Biochemist: The binder covers a mostly helical surface of an Hpt domain-containing protein from Dokdonella sp., where hydrophobic patches lie among charged side chains.

The target sequence, possibly a single domain, is: MIDADSRLEALHARYRSSLPGKRASLELAWHALRTDPNGPEKFEALRRLIHRLAGSAPTYGLIEVGRAAVRANAVLDKSRSAFDGNTQAARAASLVQVGVQIERLLQVLDQETPGGS

The starting minibinder, 65 residues long, is: PKIEDFESNEELFEYYKDNEIFQKLLKQYKEAVEKYKDDEFFKEKSIEMFIEGNHDDLFEFLEEQ

Modelled complex:
Amino acid sequence: MIDADSRLEALHARYRSSLPGKRASLELAWHALRTDPNGPEKFEALRRLIHRLAGSAPTYGLIEVGRAAVRANAVLDKSRSAFDGNTQAARAASLVQVGVQIERLLQVLDQETPGGS
Amino acid sequence: PKIEDFESNEELFEYYKDNEIFQKLLKQYKEAVEKYKDDEFFKEKSIEMFIEGNHDDLFEFLEEQ
Repeated sequence: MIDADSRLEALHARYRSSLPGKRASLELAWHALRTDPNGPEKFEALRRLIHRLAGSAPTYGLIEVGRAAVRANAVLDKSRSAFDGNTQAARAASLVQVGVQIERLLQVLDQETPGGS
Repeated sequence: PKIEDFESNEELFEYYKDNEIFQKLLKQYKEAVEKYKDDEFFKEKSIEMFIEGNHDDLFEFLEEQ
């Protein structure tokens, strides 16, 4: 039986190897929200991805990813009402604030992605 | 049992709650939360966030063992 420390290291490597896919999903959800911010469904899809990332990445020592995801999650939580029954001006303002955090998170994910290409 | 036999992360957590790898990861998460102690939103929701986190890699890994 392989010891627990070796198994844990392998699991860390597996999670890190999954980051390109997680980044791709996040980018697609952000693109969808940016291009059609009417109604809550695209906002909630983006929020779910970020919430799930914030709840997992810190476990694997990905501290900067975790910090960026937590910050983005907080901004999305405060922005929820802008995307559900609100004005176009409110959505536009919220997209700016959300965009700052999403782009930061994508940048941090790029720094942590194996291979870099 | 297979991952597809469970309806939620909570069911999988209950099944694996005594598993050594799972317990080590949970401990690592709790330690990481302390590093964000100035973020009151994260501290308040940290357990909920862990439960709802993306643990697909963890559960697939455990199933393969």

Structural biologist: All structures and binding outcomes here are computed, and none is measured. We compare each mutant with the incumbent, the best design so far, on which it is built.

Biochemist: Take Y29V/N54Q/F61Q. Binder Y29 rests on target P58 and T59, N54 on target R52, and F61 on target A10 and L11. In your opinion, does the mutant bind better or worse?

Structural biologist: Worse, by prediction, so the start stays. Q54 hydrogen-bonds to target T59 and Y60, and Q61 meets L11 and R14, but V29 keeps only T59. The new bonds may not repay the loss of two aromatic rings.

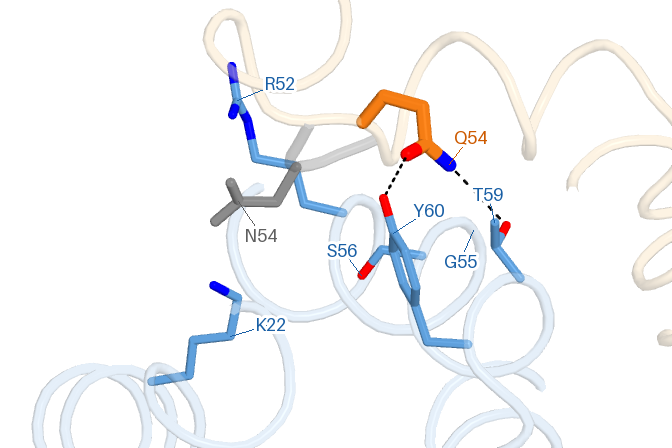
N54Q, with the old side chain gray, the new one orange, and target residues including R52, T59 and Y60 blue. Each close-up shows one of several predicted models, with close polar atoms joined by dashes; a bond that most other predictions lack is treated as absent in the text.

Biochemist: In K35Y/F41K/F61Y, binder K35 has no steady partner, F41 touches target A74, and F61 target A10 and L11. How is the favourability of binding affected?

Structural biologist: It is predicted to rise, and this becomes the incumbent. Y35 packs against target I63 and Y61 against R7 and L11, while K41 makes no lasting contact. The added packing may help, though no mutation can be credited alone.

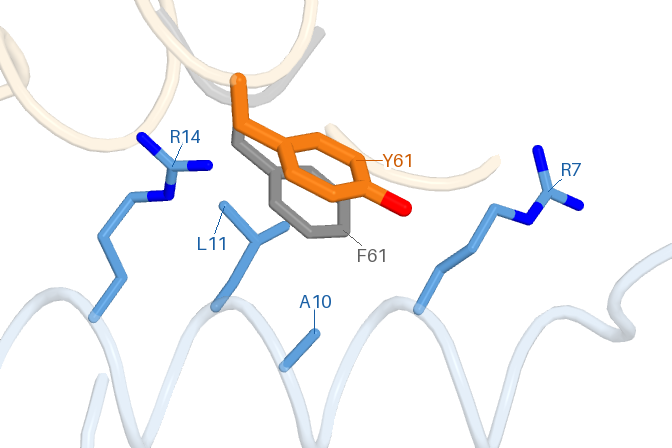
F61Y beside target R7, A10, L11 and R14.

Biochemist: Describe how F13Y/L25A/D57Y binds. Binder F13 has no steady contact, L25 touches target L8, T59 and Y60, and D57 touches target Y15 and forms a salt bridge with K22.

Structural biologist: Predicted binding is about the same, so the incumbent stays. Y57 lies against target Y15, S18, K22 and Y60, hydrogen-bonding to S18 and K22. A25 only grazes the target, and Y13 stays clear. A gain at 57 may offset a loss at 25.

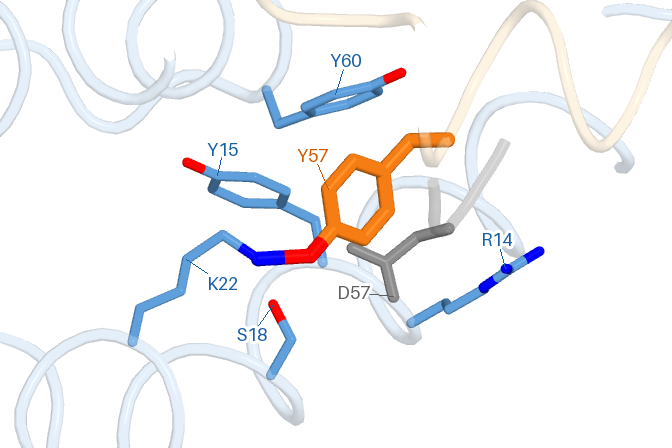
D57Y beside target Y15, S18, K22 and Y60.

Biochemist: In Y35D/Y36F/L58I, binder Y35 touches target I63, and L58 grazes target L11 and Y60. Binder Y36 covers target P58, I63, G66, R67 and V70, hydrogen-bonding to the backbone of I63 and R67. Is binding stronger or poorer?

Structural biologist: It is predicted to be poorer. F36 keeps most of the packing but neither hydrogen bond. D35 trades target I63 for a backbone hydrogen bond with R67, and I58 remains marginal. Losing the hydroxyl at 36 and the ring at 35 could both matter.

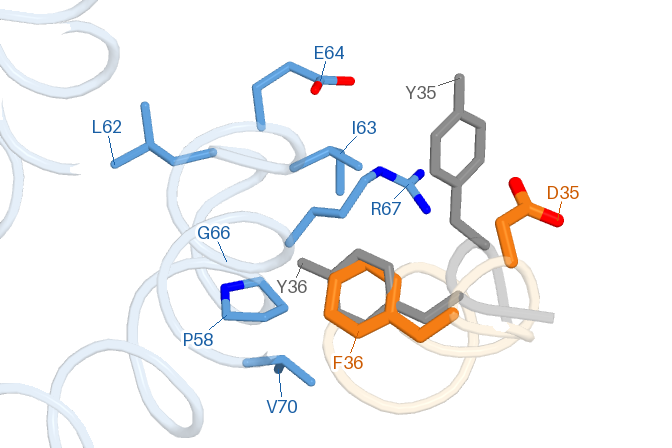
Y36F and Y35D beside target P58, I63, R67 and V70.

Biochemist: What does F50L/G53Y/D57G do to the favourability of binding? Binder F50 brushes target G55 and T59, G53 brushes target R52, G55 and S56, and D57 engages target Y15 and K22.

Structural biologist: It falls steeply in the prediction. Y53 reaches target H51 and R52, but binder E52 loses its hydrogen bond to H51. L50 and G57 hardly make contact. The lost salt bridge to K22, or bulk replacing glycine at 53, may be responsible.

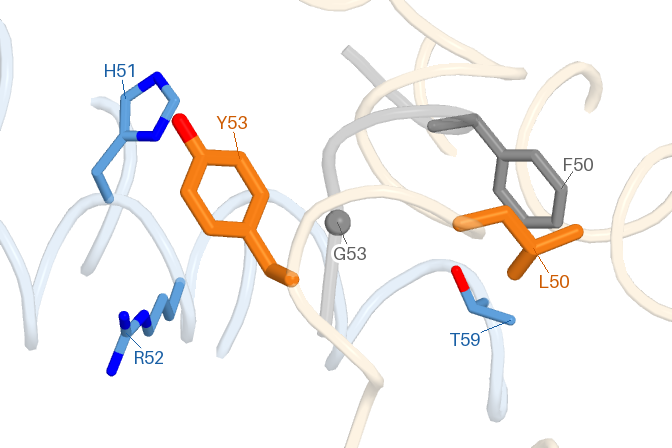
G53Y and F50L near target H51, R52 and T59, with the old binder laid onto the new pose.

Biochemist: How does F50H/E52N/L58D compare with the incumbent? Binder F50 and L58 only skim the target, while E52 hydrogen-bonds to target H51.

Structural biologist: It is modelled to bind far more weakly. H50 hydrogen-bonds to the backbone of target G55, and D58 to Y60, but N52 scarcely reaches H51 and binder Y36 loses some packing. Charged aspartate may be costly where leucine could have supported the binder's fold.

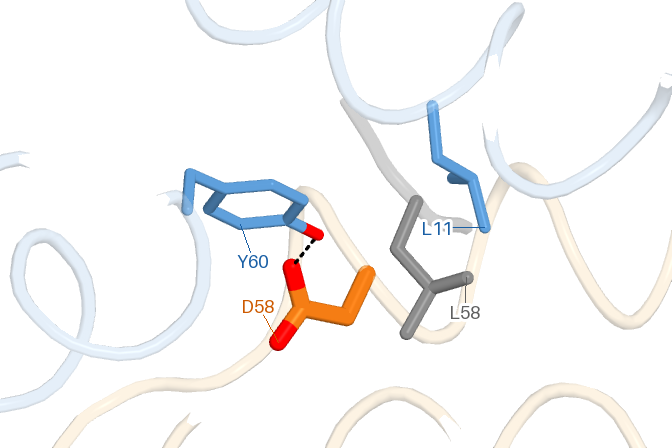
L58D beside target L11 and Y60.

Biochemist: Y36S changes only the binder tyrosine that covers target P58, I63, G66, R67 and V70. Would you expect better or worse binding?

Structural biologist: The prediction is worse binding. S36 merely brushes target R67, both backbone hydrogen bonds disappear, and binder Y35 leaves I63. Serine has a hydroxyl too, but is probably too short to deliver it or cover this patch.

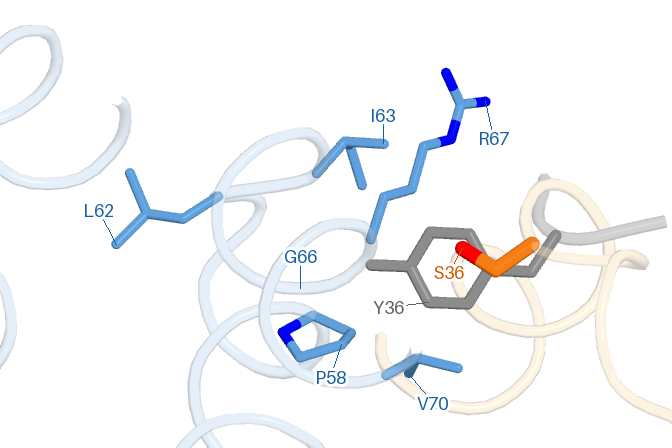
Y36S beside target P58, I63, G66, R67 and V70.

Biochemist: Y36P/F50T/E52M changes that same tyrosine, along with binder F50, near target G55 and T59, and E52, bonded to target H51. What happens to the favourability of binding?

Structural biologist: It is predicted to drop sharply. The binder cannot be placed reliably, so there are no new contacts to interpret. Proline lacks a backbone amide hydrogen and may disturb the second helix, besides removing the tyrosine's interactions.

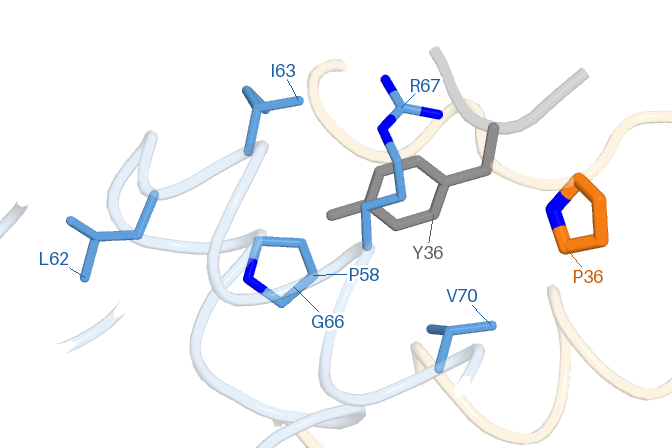
Y36P laid onto the earlier design's pose, near target I63, R67 and V70.

Biochemist: Describe the binding of F42D. Binder F42 sits in a loop and leans on target V70.

Structural biologist: It is expected to be weaker than the incumbent's. D42 has no steady target contact. Either the lost packing or the new charge could be the cause, and this mutant cannot separate them.

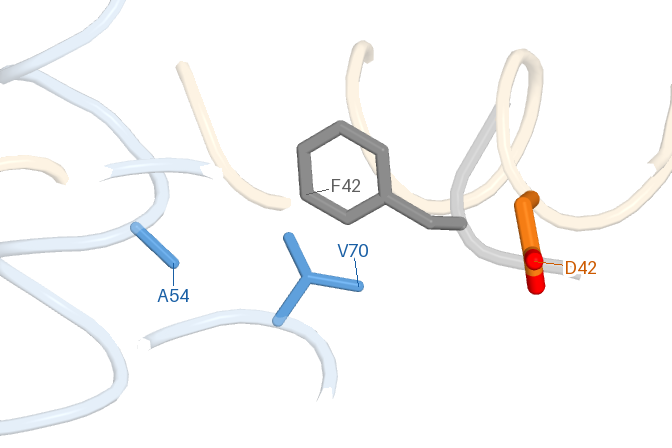
F42D near target A54 and V70.

Biochemist: In A32P/N54A/L58Y, binder A32 rests on target P58, N54 skims target S56, and L58 target L11 and Y60. Is binding stronger or poorer, in your view?

Structural biologist: Far poorer, as computed, and no trustworthy bound arrangement emerges. Proline within the second helix is a plausible cause, but so is crowding from the larger residue at 58.

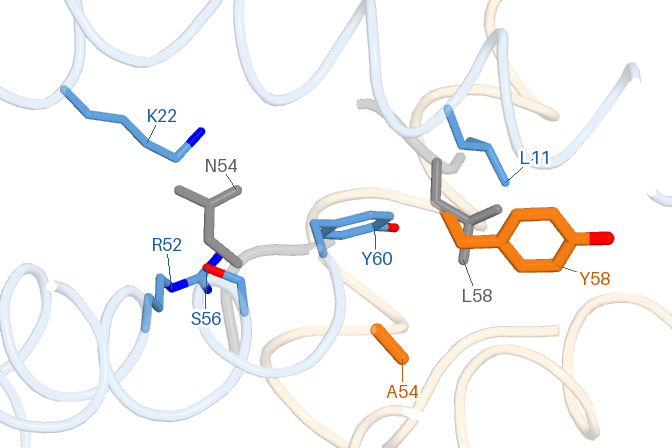
L58Y and N54A near target L11, S56 and Y60.

Biochemist: In K24F/Q28L/D39I, binder K24 touches target A4 and L8, Q28 hydrogen-bonds to target H12 and the T59 backbone, and D39 touches target V70. How does the favourability of binding respond?

Structural biologist: It is predicted to fall a long way, and the binder sits differently. F24 meets target L8, L11, T59 and Y60, L28 meets S56 and T59, and I39 has no steady partner. Three new hydrophobic side chains may favor another arrangement at the expense of the polar bonds.

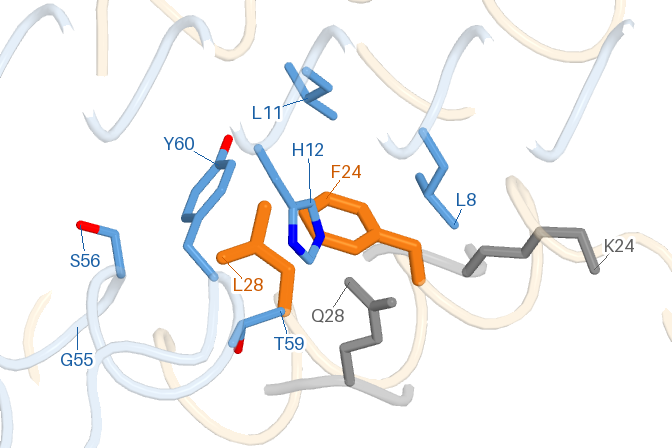
K24F and Q28L among target L8, L11, H12, T59 and Y60.

Biochemist: How does Q28S/D56E/D57Y compare? Binder Q28 bonds to target H12 and T59. In a binder loop, D56 pairs with target R52, and D57 engages target Y15 and K22.

Structural biologist: It is predicted to bind more tightly and becomes the incumbent. S28 keeps the bond to the T59 backbone, and E56 takes over the K22 salt bridge. Y57 lies against target R14, Y15 and S18, hydrogen-bonding to S18 and K22. The loop seems to gain packing while retaining a charge pair, though the three mutations share the credit.

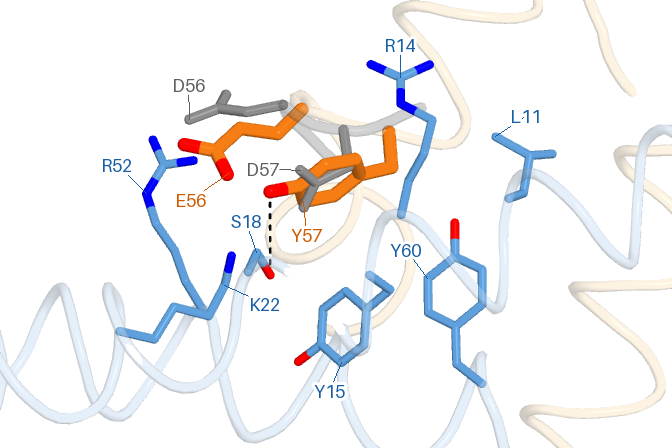
D57Y and D56E among target R14, Y15, S18, K22 and R52.

Biochemist: Y29F alters the binder ring lying on target G55, P58 and T59. Does it bind better or worse than the new incumbent?

Structural biologist: Worse, in the prediction. F29 touches the same three residues, and binder N54 even gains a hydrogen bond to target Y60. The hydroxyl appears to matter, but the contacts do not show why.

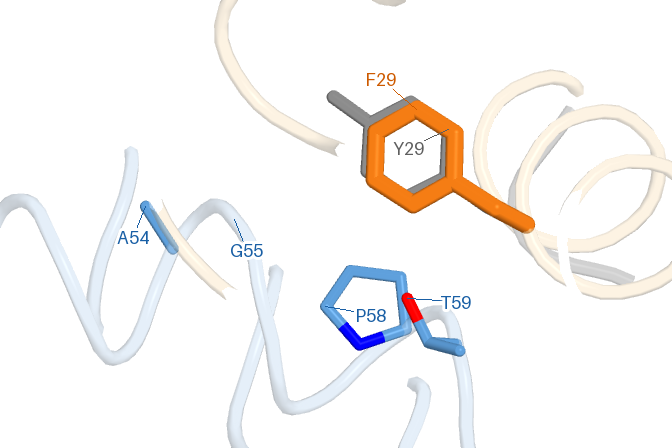
Y29F beside target G55, P58 and T59.

Biochemist: Y29H/E52R/Y61R changes that ring too, plus binder E52, bonded to target H51, and Y61, on target R7 and L11. How is the favourability of binding affected?

Structural biologist: The computed drop is large. H29 hydrogen-bonds to target T59 but leaves G55, the binder's new R52 hardly reaches H51, and R61 lies close to target R14. Repulsion between R61 and R14 probably contributes.

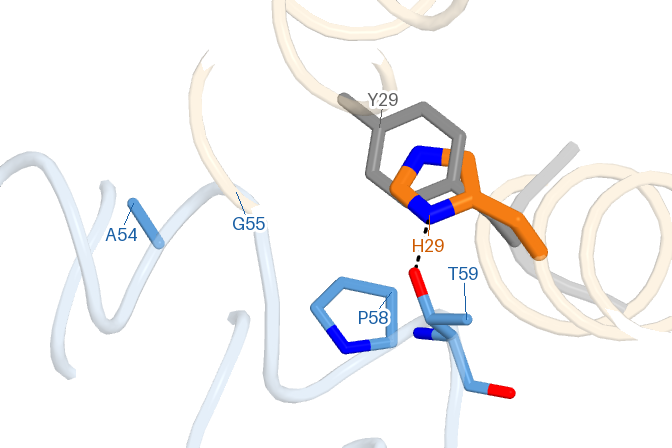
Y29H beside target G55, P58 and T59.

Biochemist: Describe how I21R binds. Binder I21, in the second helix, sits against target A4 and L8.

Structural biologist: Far more weakly than the incumbent, as modelled. R21 lies against target R7, and binder L25 loses contact with L8 and Y60. A positive charge seems ill suited to a hydrophobic patch bordered by arginine.

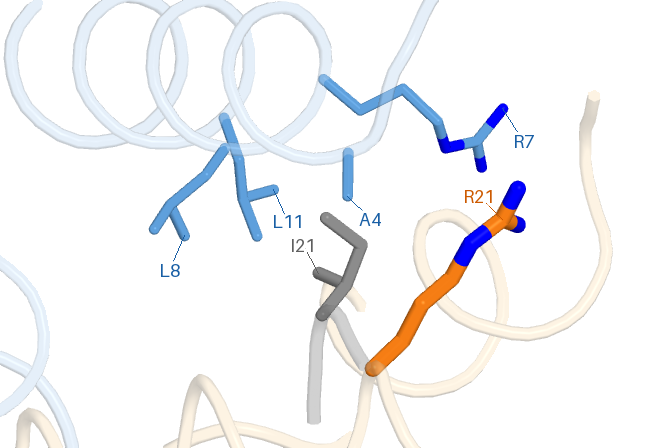
I21R beside target A4, R7, L8 and L11.

Biochemist: In Y29H/Y36D/Q65Y, binder Y29 covers target G55, P58 and T59, Y36 holds the patch around target R67, and Q65 grazes target R7. Do you expect stronger or poorer binding?

Structural biologist: Much poorer binding is predicted. H29 hydrogen-bonds to target T59, D36 forms a salt bridge with R67, and Y65 makes a backbone hydrogen bond with R7. These apparently cannot replace what the two original tyrosines provide.

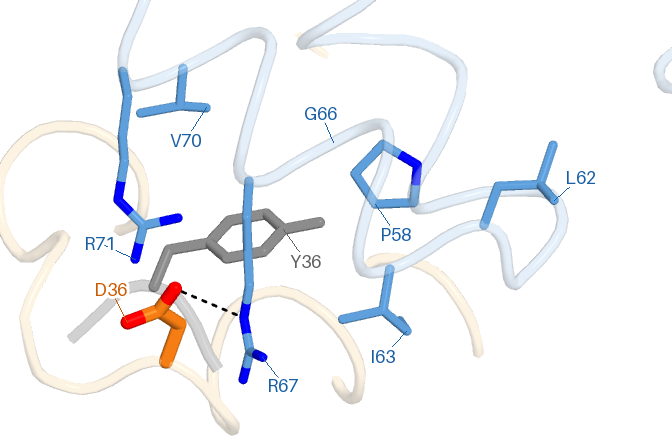
Y36D beside target P58, I63, R67 and V70.

Biochemist: F42N replaces the binder phenylalanine that now touches target A54 and V70. What happens to the favourability of binding?

Structural biologist: It is predicted to go up, making this the incumbent. N42 has no steady target contact. Elsewhere, binder K24 gains a salt bridge with target D5 while a few other contacts go, which does not clearly explain the gain. Since aspartate here fares worse in an earlier background, its charge may be the trouble rather than the missing ring.

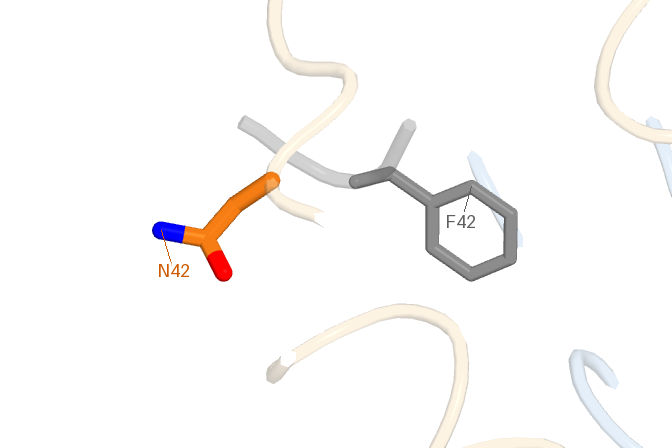
F42N with the old binder laid onto the new pose and no target residue close enough to draw.

Biochemist: Which design is best overall?

Structural biologist: This one, carrying Q28S/K35Y/F41K/F42N/D56E/D57Y/F61Y. It is predicted to bind far better than the start, with a confidently modelled interface.

Its sequence is: PKIEDFESNEELFEYYKDNEIFQKLLKSYKEAVEYYKDDEKNKEKSIEMFIEGNHEYLFEYLEEQ

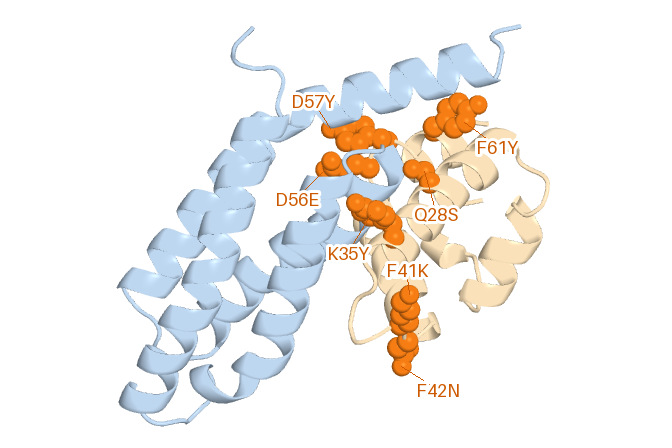
The final complex, with the target pale blue, the binder pale orange and side chains that differ from the start as orange spheres.

Biochemist: So what does this target want from a binder?

Structural biologist: The predictions favor a second helix with hydrophobic I21 and L25 around target L8, and tyrosines at 29 and 36. Y29 covers target G55, P58 and T59, where even phenylalanine falls short. Y36 combines ring packing with hydrogen bonds to the backbone of target I63 and R67, with Y35 alongside.

Farther along, the favored design sets M49 against target H51 and A54, acidic E56 and E60 opposite target K22 and R14, Y57 on target Y15, and Y61 on target R7 and L11, though none of these is tested alone. Binder position 42 does best with neutral, polar asparagine.

The predictions argue against arginine at binder position 21, serine at 36 and aspartate at 42. Less directly, the combined mutations warn against proline in the second helix, positive charge facing target R14, and making the polar positions 24, 28 and 39 all hydrophobic.